Researcher: The target is an integrase from Streptomyces, with this sequence: MDPNTFPRDLVEAQTAWYDAYWQLASASPANGTATYRRRLQELSRIIAGHPYWQTPAGTPAARMALKELARIQVRP

The starting binder is a nanobody, numbered sequentially along its chain: QVQLQESGGGVVGPGGSLRLACAFSGRTSSIKVAAWFRQTPGEERDFVAAIKLSDGRQSYGDFVEGRFTITRDNAKNTVNLQMNFLKPEDTADYYCAAFAVLDEGGSKLYWGQGTQVTVSS

This is the structural model for those sequences.
């Protein structure tokens, strides 16, 4: 199997998604969680709609690998 | 580039243990995360475990339920998967994966050729 190369903007979006997720998880109700929720929604749209997924390399396994690659790199 | 070679697969009975190893060669300094995935015929690969090579932080798929442990040996460029309390559902080809950061900021995913684990009564 040829190695997959993930585009920089896709990697950055997935990483930012986990960063916003952890910030939302650590926010108190009084501290404006709406901003983090909007950011997560925006990033989810960018990731799901990314052209990479329309290429032959954009398999379900590649999607799972991108998520795990980004998640483990972002501190909880 | 990076090459991966898995070893340690085999046949065991339910409740048994196996230890898989993945050896890296080539430009190993670019590798940031090592992982194990598994695949049964007719299905897509499923996530088993990952380890961040810089600090040893681990991640596991939900089905692991504490039965597997991923470890690293950076000096030997290897990653291991200790698999305990194996169930027939764990029967699969197990693939090592390496995630390397590229100079331009993207990431490259390398796969090994796989090692078969069979759990049968």

Modeller: Every structure and binding effect here is a computed prediction, presumably a reasonable guess, and none is measured.

Researcher: The first candidate puts Phe99Val/Gly105Asp/Ser107Val into the binder's CDR3 loop. What happens?

Modeller: The combination is expected to reduce affinity. Val107 keeps serine's backbone hydrogen bond to target Phe6 and adds packing against Phe6 and Val11. Val99 still meets target Leu69, while Asp105 only grazes the target. Elsewhere, binder Lys52 loses its hydrogen bond to target Gln73, and binder Leu109 its packing against target Asn4, which may outweigh the gains.

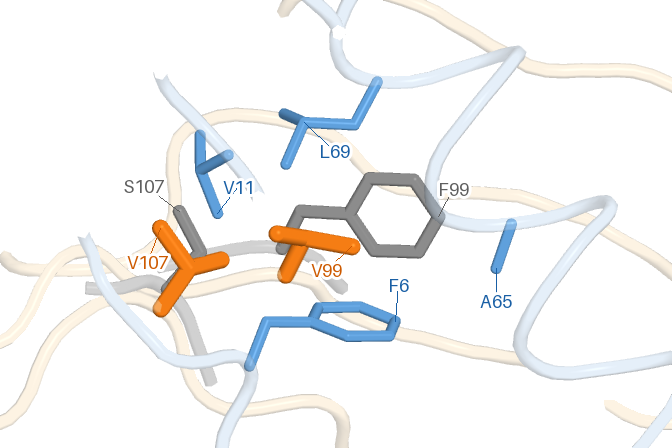
Ser107Val and Phe99Val, with old side chains gray, new ones orange, and target Phe6, Val11, Ala65 and Leu69 blue. These views use one predicted model apiece and draw its polar contacts as dashes; a bond that most other predictions lack is treated as absent in the text.

Researcher: What about Val33Met/Arg57Leu/Gly105Glu?

Modeller: It is computed to be strongly unfavorable, and no reliable complex emerges. In the reference, still the starting design, Val33 rests against target Leu69, Ile72 and Gln73, and binder Arg57 hydrogen-bonds to the target backbone at Arg71, Ile72 and Val74. Leucine's side chain cannot make those bonds, though any of the three mutations could be responsible.

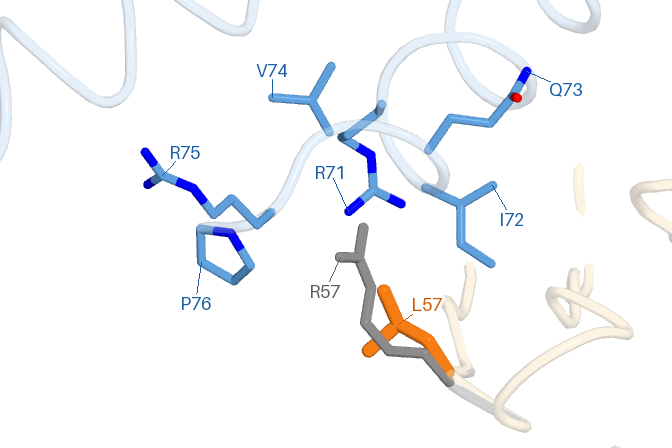
Arg57Leu laid onto the earlier design's pose, beside target Arg71 through Pro76.

Researcher: And Ile51Trp/Ser107Gln/Lys108Met?

Modeller: That set is expected to hurt. Gln107 keeps the backbone bond to target Phe6 and reaches Val11, while binder Met108 adds target Thr5 to lysine's contact with Pro3. Binder position 51 stays at the fringe of the interface. These contacts don't explain the decline.

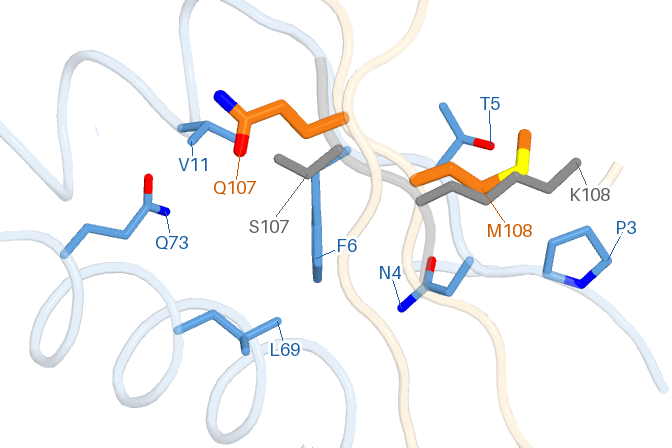
Ser107Gln and Lys108Met, with target residues including Pro3, Thr5, Phe6 and Val11.

Researcher: How does Lys52Arg/Gln58Thr/Phe99Val fare?

Modeller: It is computed to be unfavorable. In CDR2, Lys52 lies against target Ile72 and Gln73 and bonds to the Gln73 backbone, whereas arginine packs and bonds only with Ile72. Contacts at binder positions 58 and 99 hardly change. The narrower hold on the target helix may contribute.

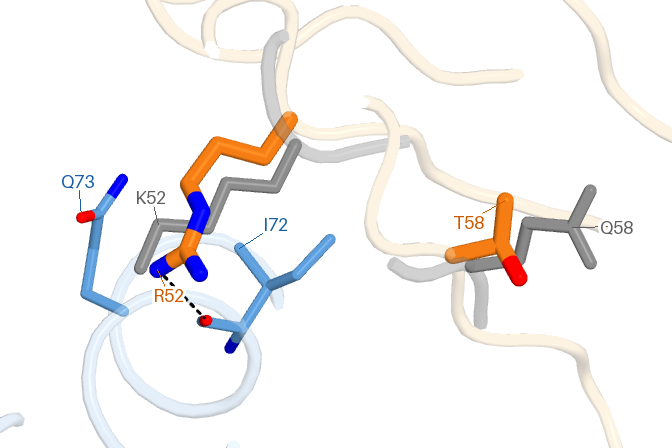
Lys52Arg and Gln58Thr near target Ile72 and Gln73.

Researcher: What comes of Val33Tyr/Val101Arg/Ser107Val?

Modeller: These mutations are expected to enhance affinity, and this candidate becomes the reference. In CDR1, Tyr33 offers a broader surface to the same target residues as valine. Arg101 hydrogen-bonds to target Gln73 from a position that had no steady contact, and Val107 adds hydrophobic packing against target Val11 and Leu69. Each is plausible chemistry, but none is isolated, and Ser107Val also appears in the unfavorable first candidate.

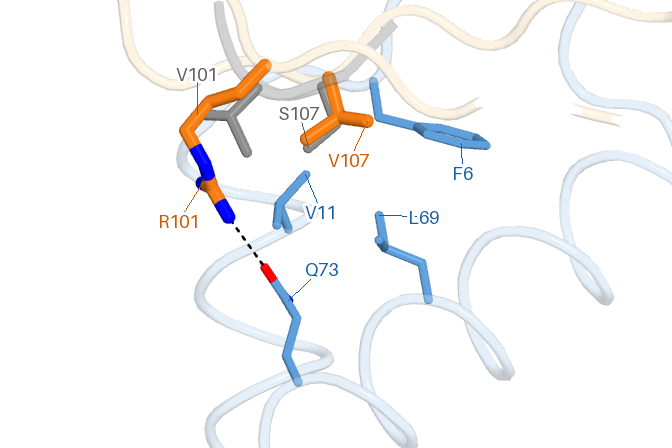
Ser107Val and Val101Arg with target Phe6, Val11, Leu69 and Gln73.

Researcher: From that reference, what does Lys52Arg/Gln58Thr/Gly105Asp do?

Modeller: It is expected to hurt. All three positions only brush the target before and after, 52 and 58 around Ile72 and 105 around Arg8. Asp105 forms no salt bridge with that arginine. The contacts offer no clear cause.

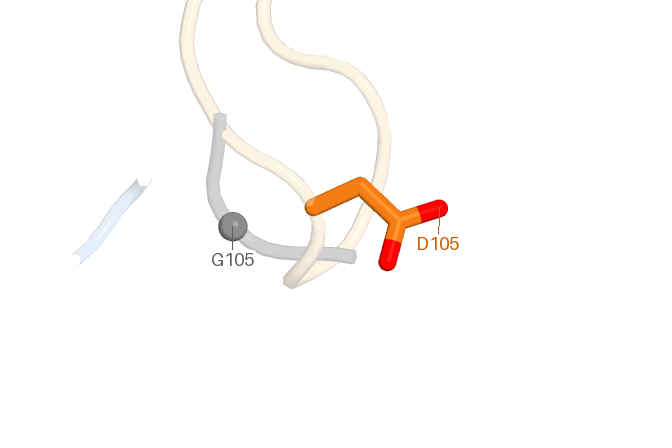
Gly105Asp, with the old binder laid onto the new pose and no target residue close enough to draw.

Researcher: And Lys52Arg/Ser59Asn/Glu104Asp?

Modeller: This one is computed to be favorable and is carried forward. Arg52 now settles against target Ile72, and Asn59 against target Arg71 and Ile72, where their predecessors made only glancing contact. Asp104, like glutamate, just skims target Arg8. A closer fit of CDR2 to the helix may explain the gain, although Lys52Arg also occurs in two unfavorable combinations.

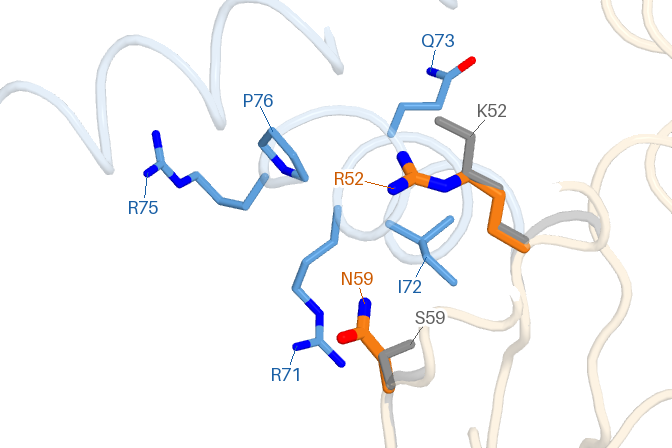
Ser59Asn and Lys52Arg beside target Arg71, Ile72, Gln73, Arg75 and Pro76.

Researcher: What is the prediction for Arg57Pro/Gly105Leu/Gly106Leu?

Modeller: Together they are expected to reduce affinity. The leucines pack where the glycines scarcely reached, 105 against target Arg8 and 106 against target Thr5. Proline, however, cannot donate a hydrogen bond, and position 57 trades its bond to target Ile72 and its packing with Ile72 and Pro76 for contact with Arg75. Binder Arg52 gains bonds to the target backbone, apparently without making up the difference.

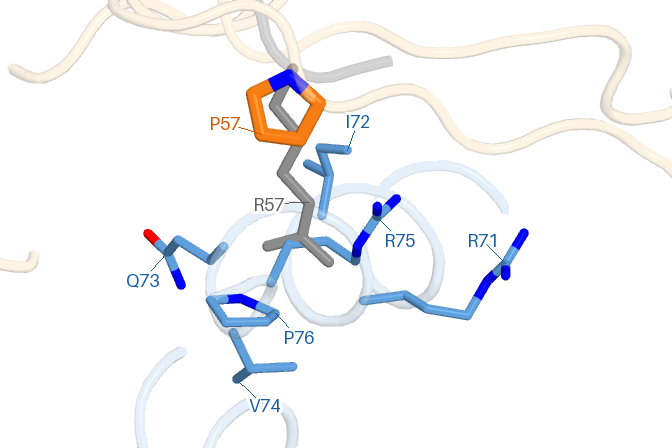
Arg57Pro alongside target Arg71 through Pro76.

Researcher: How about Phe99Met/Gly105Asn/Val107Gly?

Modeller: That is expected to hurt badly. Gly107 retains the backbone bond to target Phe6 but has no side chain to cover Val11 and Leu69. Binder Met99 keeps target Leu69 and exchanges Ala65 for Phe6, while Asn105 leans on target Arg8. Binder Tyr33 also leaves target Leu69, so thinner hydrophobic coverage is a likely contributor.

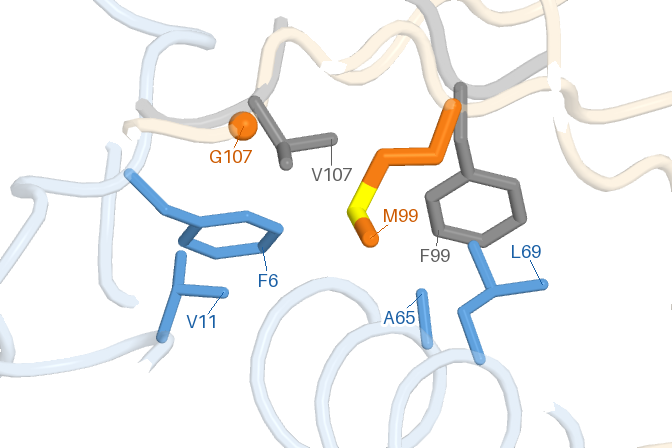
Val107Gly and Phe99Met with target Phe6, Val11, Ala65 and Leu69.

Researcher: What follows from Phe99Val/Gly105Asp/Gly106Leu?

Modeller: The trio is expected to help, giving a new reference with a shifted pose. Val99 meets target Leu69 and Ile72, where phenylalanine met Ala65 and Leu69. In place of the loosely touching glycines, Asp105 bonds backbone to backbone with target Arg8, and Leu106 rests on target Thr5. Binder Phe37 moves from target Met64 and Ala65 to Glu68 and Ile72, and binder Ala35 joins it at Ile72. Each mutation has appeared in an unfavorable set, so the benefit seems to depend on context.

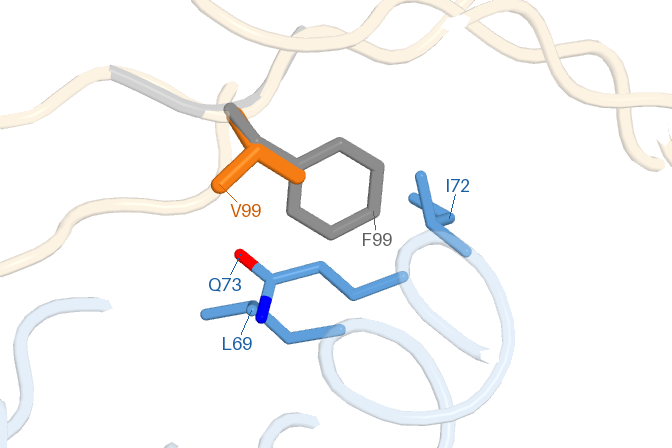
Phe99Val, with the old binder laid onto the new pose, near target Leu69, Ile72 and Gln73.

Researcher: On that background, what about Ala50Trp/Asp105Tyr/Leu106Tyr?

Modeller: It is computed to be unfavorable. Tyr106 spreads from target Thr5 onto Phe6 and Pro7, and Tyr105 keeps the backbone bond to target Arg8. Trp50 adds a hydrogen bond to target Ile72, which alanine simply packed against. But binder Phe47 loses Ile72, and Arg57 loses its bond to target Gln73, suggesting that the added bulk displaces neighbors.

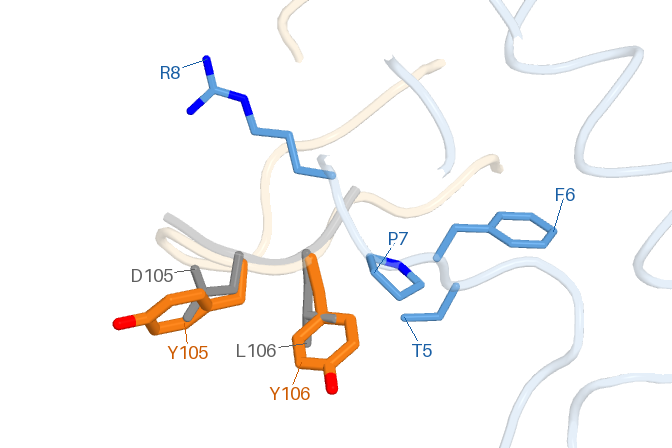
Leu106Tyr and Asp105Tyr along target Thr5, Phe6, Pro7 and Arg8.

Researcher: And Tyr33Asn/Leu106Ser/Leu109Phe?

Modeller: These are expected to reduce affinity sharply. Asn33 keeps target Ile72 but lets go of Gln73, and Ser106 hardly reaches target Thr5. Phe109 extends beyond target Leu69 to Asn4, Glu68 and Ile72, while binder Phe47 and Arg57 again lose contacts. Smaller polar residues at 33 and 106, crowding at 109, or both could be responsible.

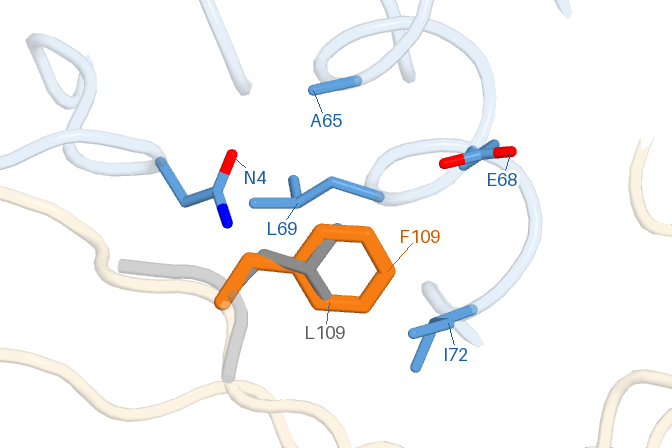
Leu109Phe among target Asn4, Ala65, Glu68, Leu69 and Ile72.

Researcher: Where does Ala50Phe/Leu106Asn/Val107Leu land?

Modeller: It is computed to be highly unfavorable. Phe50 reaches past target Ile72 to Glu68 and Leu69. Binder Leu107 swaps packing against target Arg8 for Phe6, and Asn106 stays on target Thr5. The pose moves, returning binder Phe37 to target Met64 and Ala65 and taking binder Ala35 off Ile72. The larger side chains may not fit the reference arrangement.

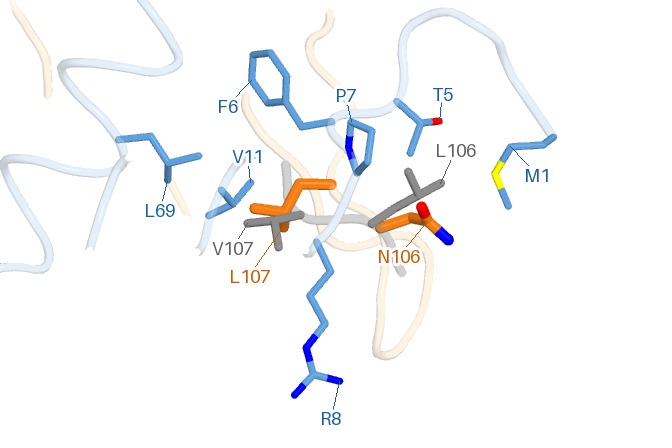
Val107Leu and Leu106Asn, with target residues including Thr5, Phe6, Arg8 and Leu69.

Researcher: What does Arg57Trp/Leu106Asp/Lys108Tyr do?

Modeller: It is expected to hurt a great deal. Trp57 lies against target Ile72 and Arg75 but lacks arginine's bond to the Gln73 backbone. Binder Tyr108 gives up lysine's salt bridge with target Asp2 for packing against Thr5, which binder position 106 still touches. Binder Asn59 also loses its bond to target Val74. The new packing seems a poor substitute for these polar links.

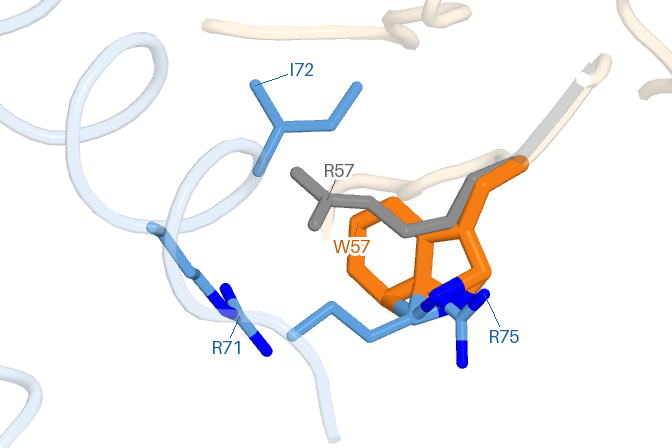
Arg57Trp, with the old binder laid onto the new pose, beside target Arg71, Ile72 and Arg75.

Researcher: How does Arg57Tyr/Asp104Glu/Leu109Tyr compare?

Modeller: Against the reference, it is computed to be unfavorable. Tyr57 bonds to the target backbone at Pro76 instead of Gln73, and Glu104 preserves the bond to target Arg8. Tyr109 covers more helix than leucine and hydrogen-bonds to target Glu68, which binder Trp111 no longer packs against. With so much gained, the contacts don't readily explain the result.

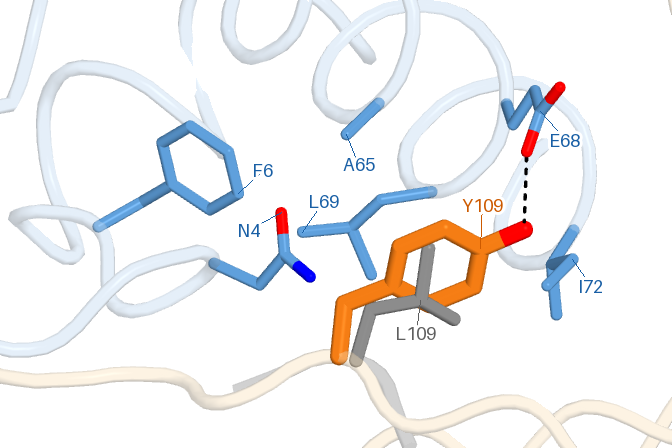
Leu109Tyr with target Asn4, Phe6, Ala65, Glu68, Leu69 and Ile72.

Researcher: What about Tyr33Leu/Ala35Tyr/Asp105Glu?

Modeller: This combination is expected to reduce affinity greatly. Leu33 exchanges target Gln73 for Leu69, and binder Glu105 replaces the backbone bond to target Arg8 with a salt bridge. Where Ala35 sat against target Ile72, tyrosine engages Ala65 and Glu68. The pose changes and binder Phe37 also leaves Ile72, so the reference fit may have no room for a ring at 35.

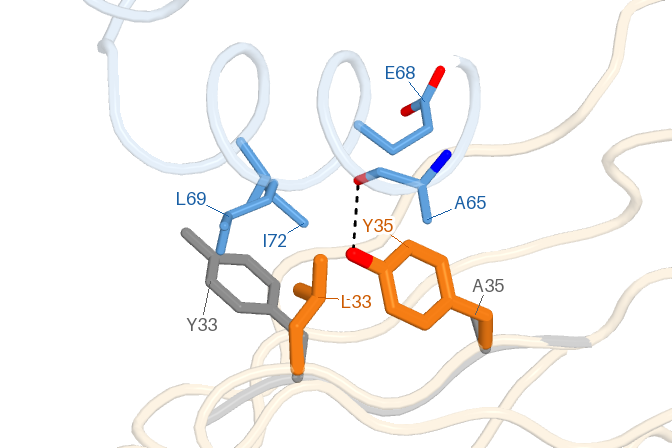
Tyr33Leu and Ala35Tyr, with the old binder laid onto the new pose, near target Ala65, Glu68, Leu69 and Ile72.

Researcher: And Tyr33Phe/Leu106Ile/Leu109Tyr?

Modeller: It is computed to be very unfavorable, with no dependable pose. In the reference, position 33 meets target Ile72 and Gln73, 106 meets target Thr5, and 109 meets target Asn4 and Leu69. The mutations remove a hydroxyl, move a branch and add a ring, but without trustworthy new contacts the cause stays open.

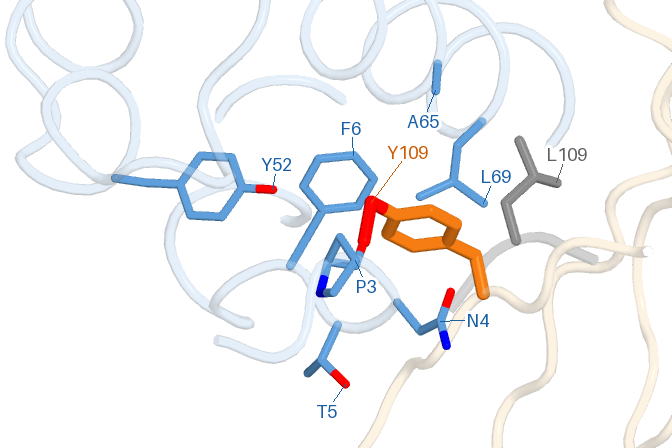
Leu109Tyr, with target residues including Asn4, Phe6, Ala65 and Leu69.

Researcher: Which design is best overall?

Modeller: The one combining Val33Tyr/Val101Arg/Ser107Val, Lys52Arg/Ser59Asn/Glu104Asp and Phe99Val/Gly105Asp/Gly106Leu. Its interface is confidently predicted, and together the mutations are expected to enhance affinity greatly over the start. Its sequence is: QVQLQESGGGVVGPGGSLRLACAFSGRTSSIKYAAWFRQTPGEERDFVAAIRLSDGRQNYGDFVEGRFTITRDNAKNTVNLQMNFLKPEDTADYYCAAVARLDDDLVKLYWGQGTQVTVSS

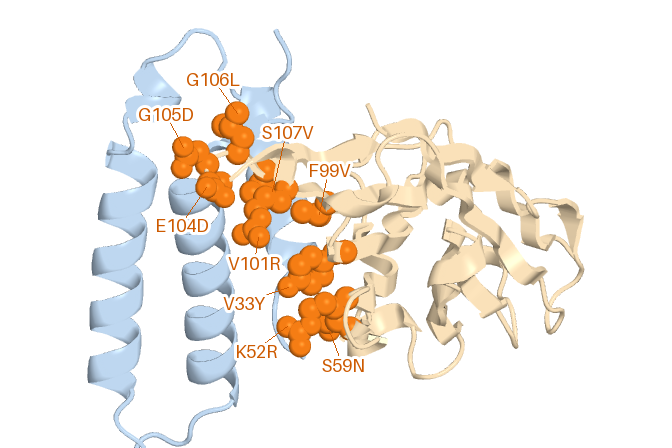
The whole final complex, with the target pale blue, the binder pale orange, and side chains that differ from the start as orange spheres.

Researcher: So what does this target want from a binder?

Modeller: The predictions favor holding two regions, though with mutations always in groups, the preferences at single positions are inferences.

One is the target's N-terminal stretch, where binder positions 105, 107 and 109 pair their backbones with target Arg8, Phe6 and Asn4. The bonds at 107 and 109 survive several substitutions, so the side chains seem to matter through what they add: valine at 107 and leucine at 109 against target Leu69, leucine at 106 against target Thr5, and a positive charge at 108 opposite target Asp2.

The other is the target helix around Leu69 and Ile72. Here the favored binder surrounds Ile72 with aromatic Tyr33, Phe37 and Phe47 and compact Ala35, Ala50 and Val99. Its hydrogen-bonding Arg57 and Asn59 meet the target backbone where the helix ends, a place where backbone groups often lack partners.

The predictions argue against bulk at binder positions 35 and 50, rings at 109, glycine at 107, small polar residues at 106, and replacing Tyr33 or Arg57. They favor keeping both regions seated over adding contacts with larger side chains.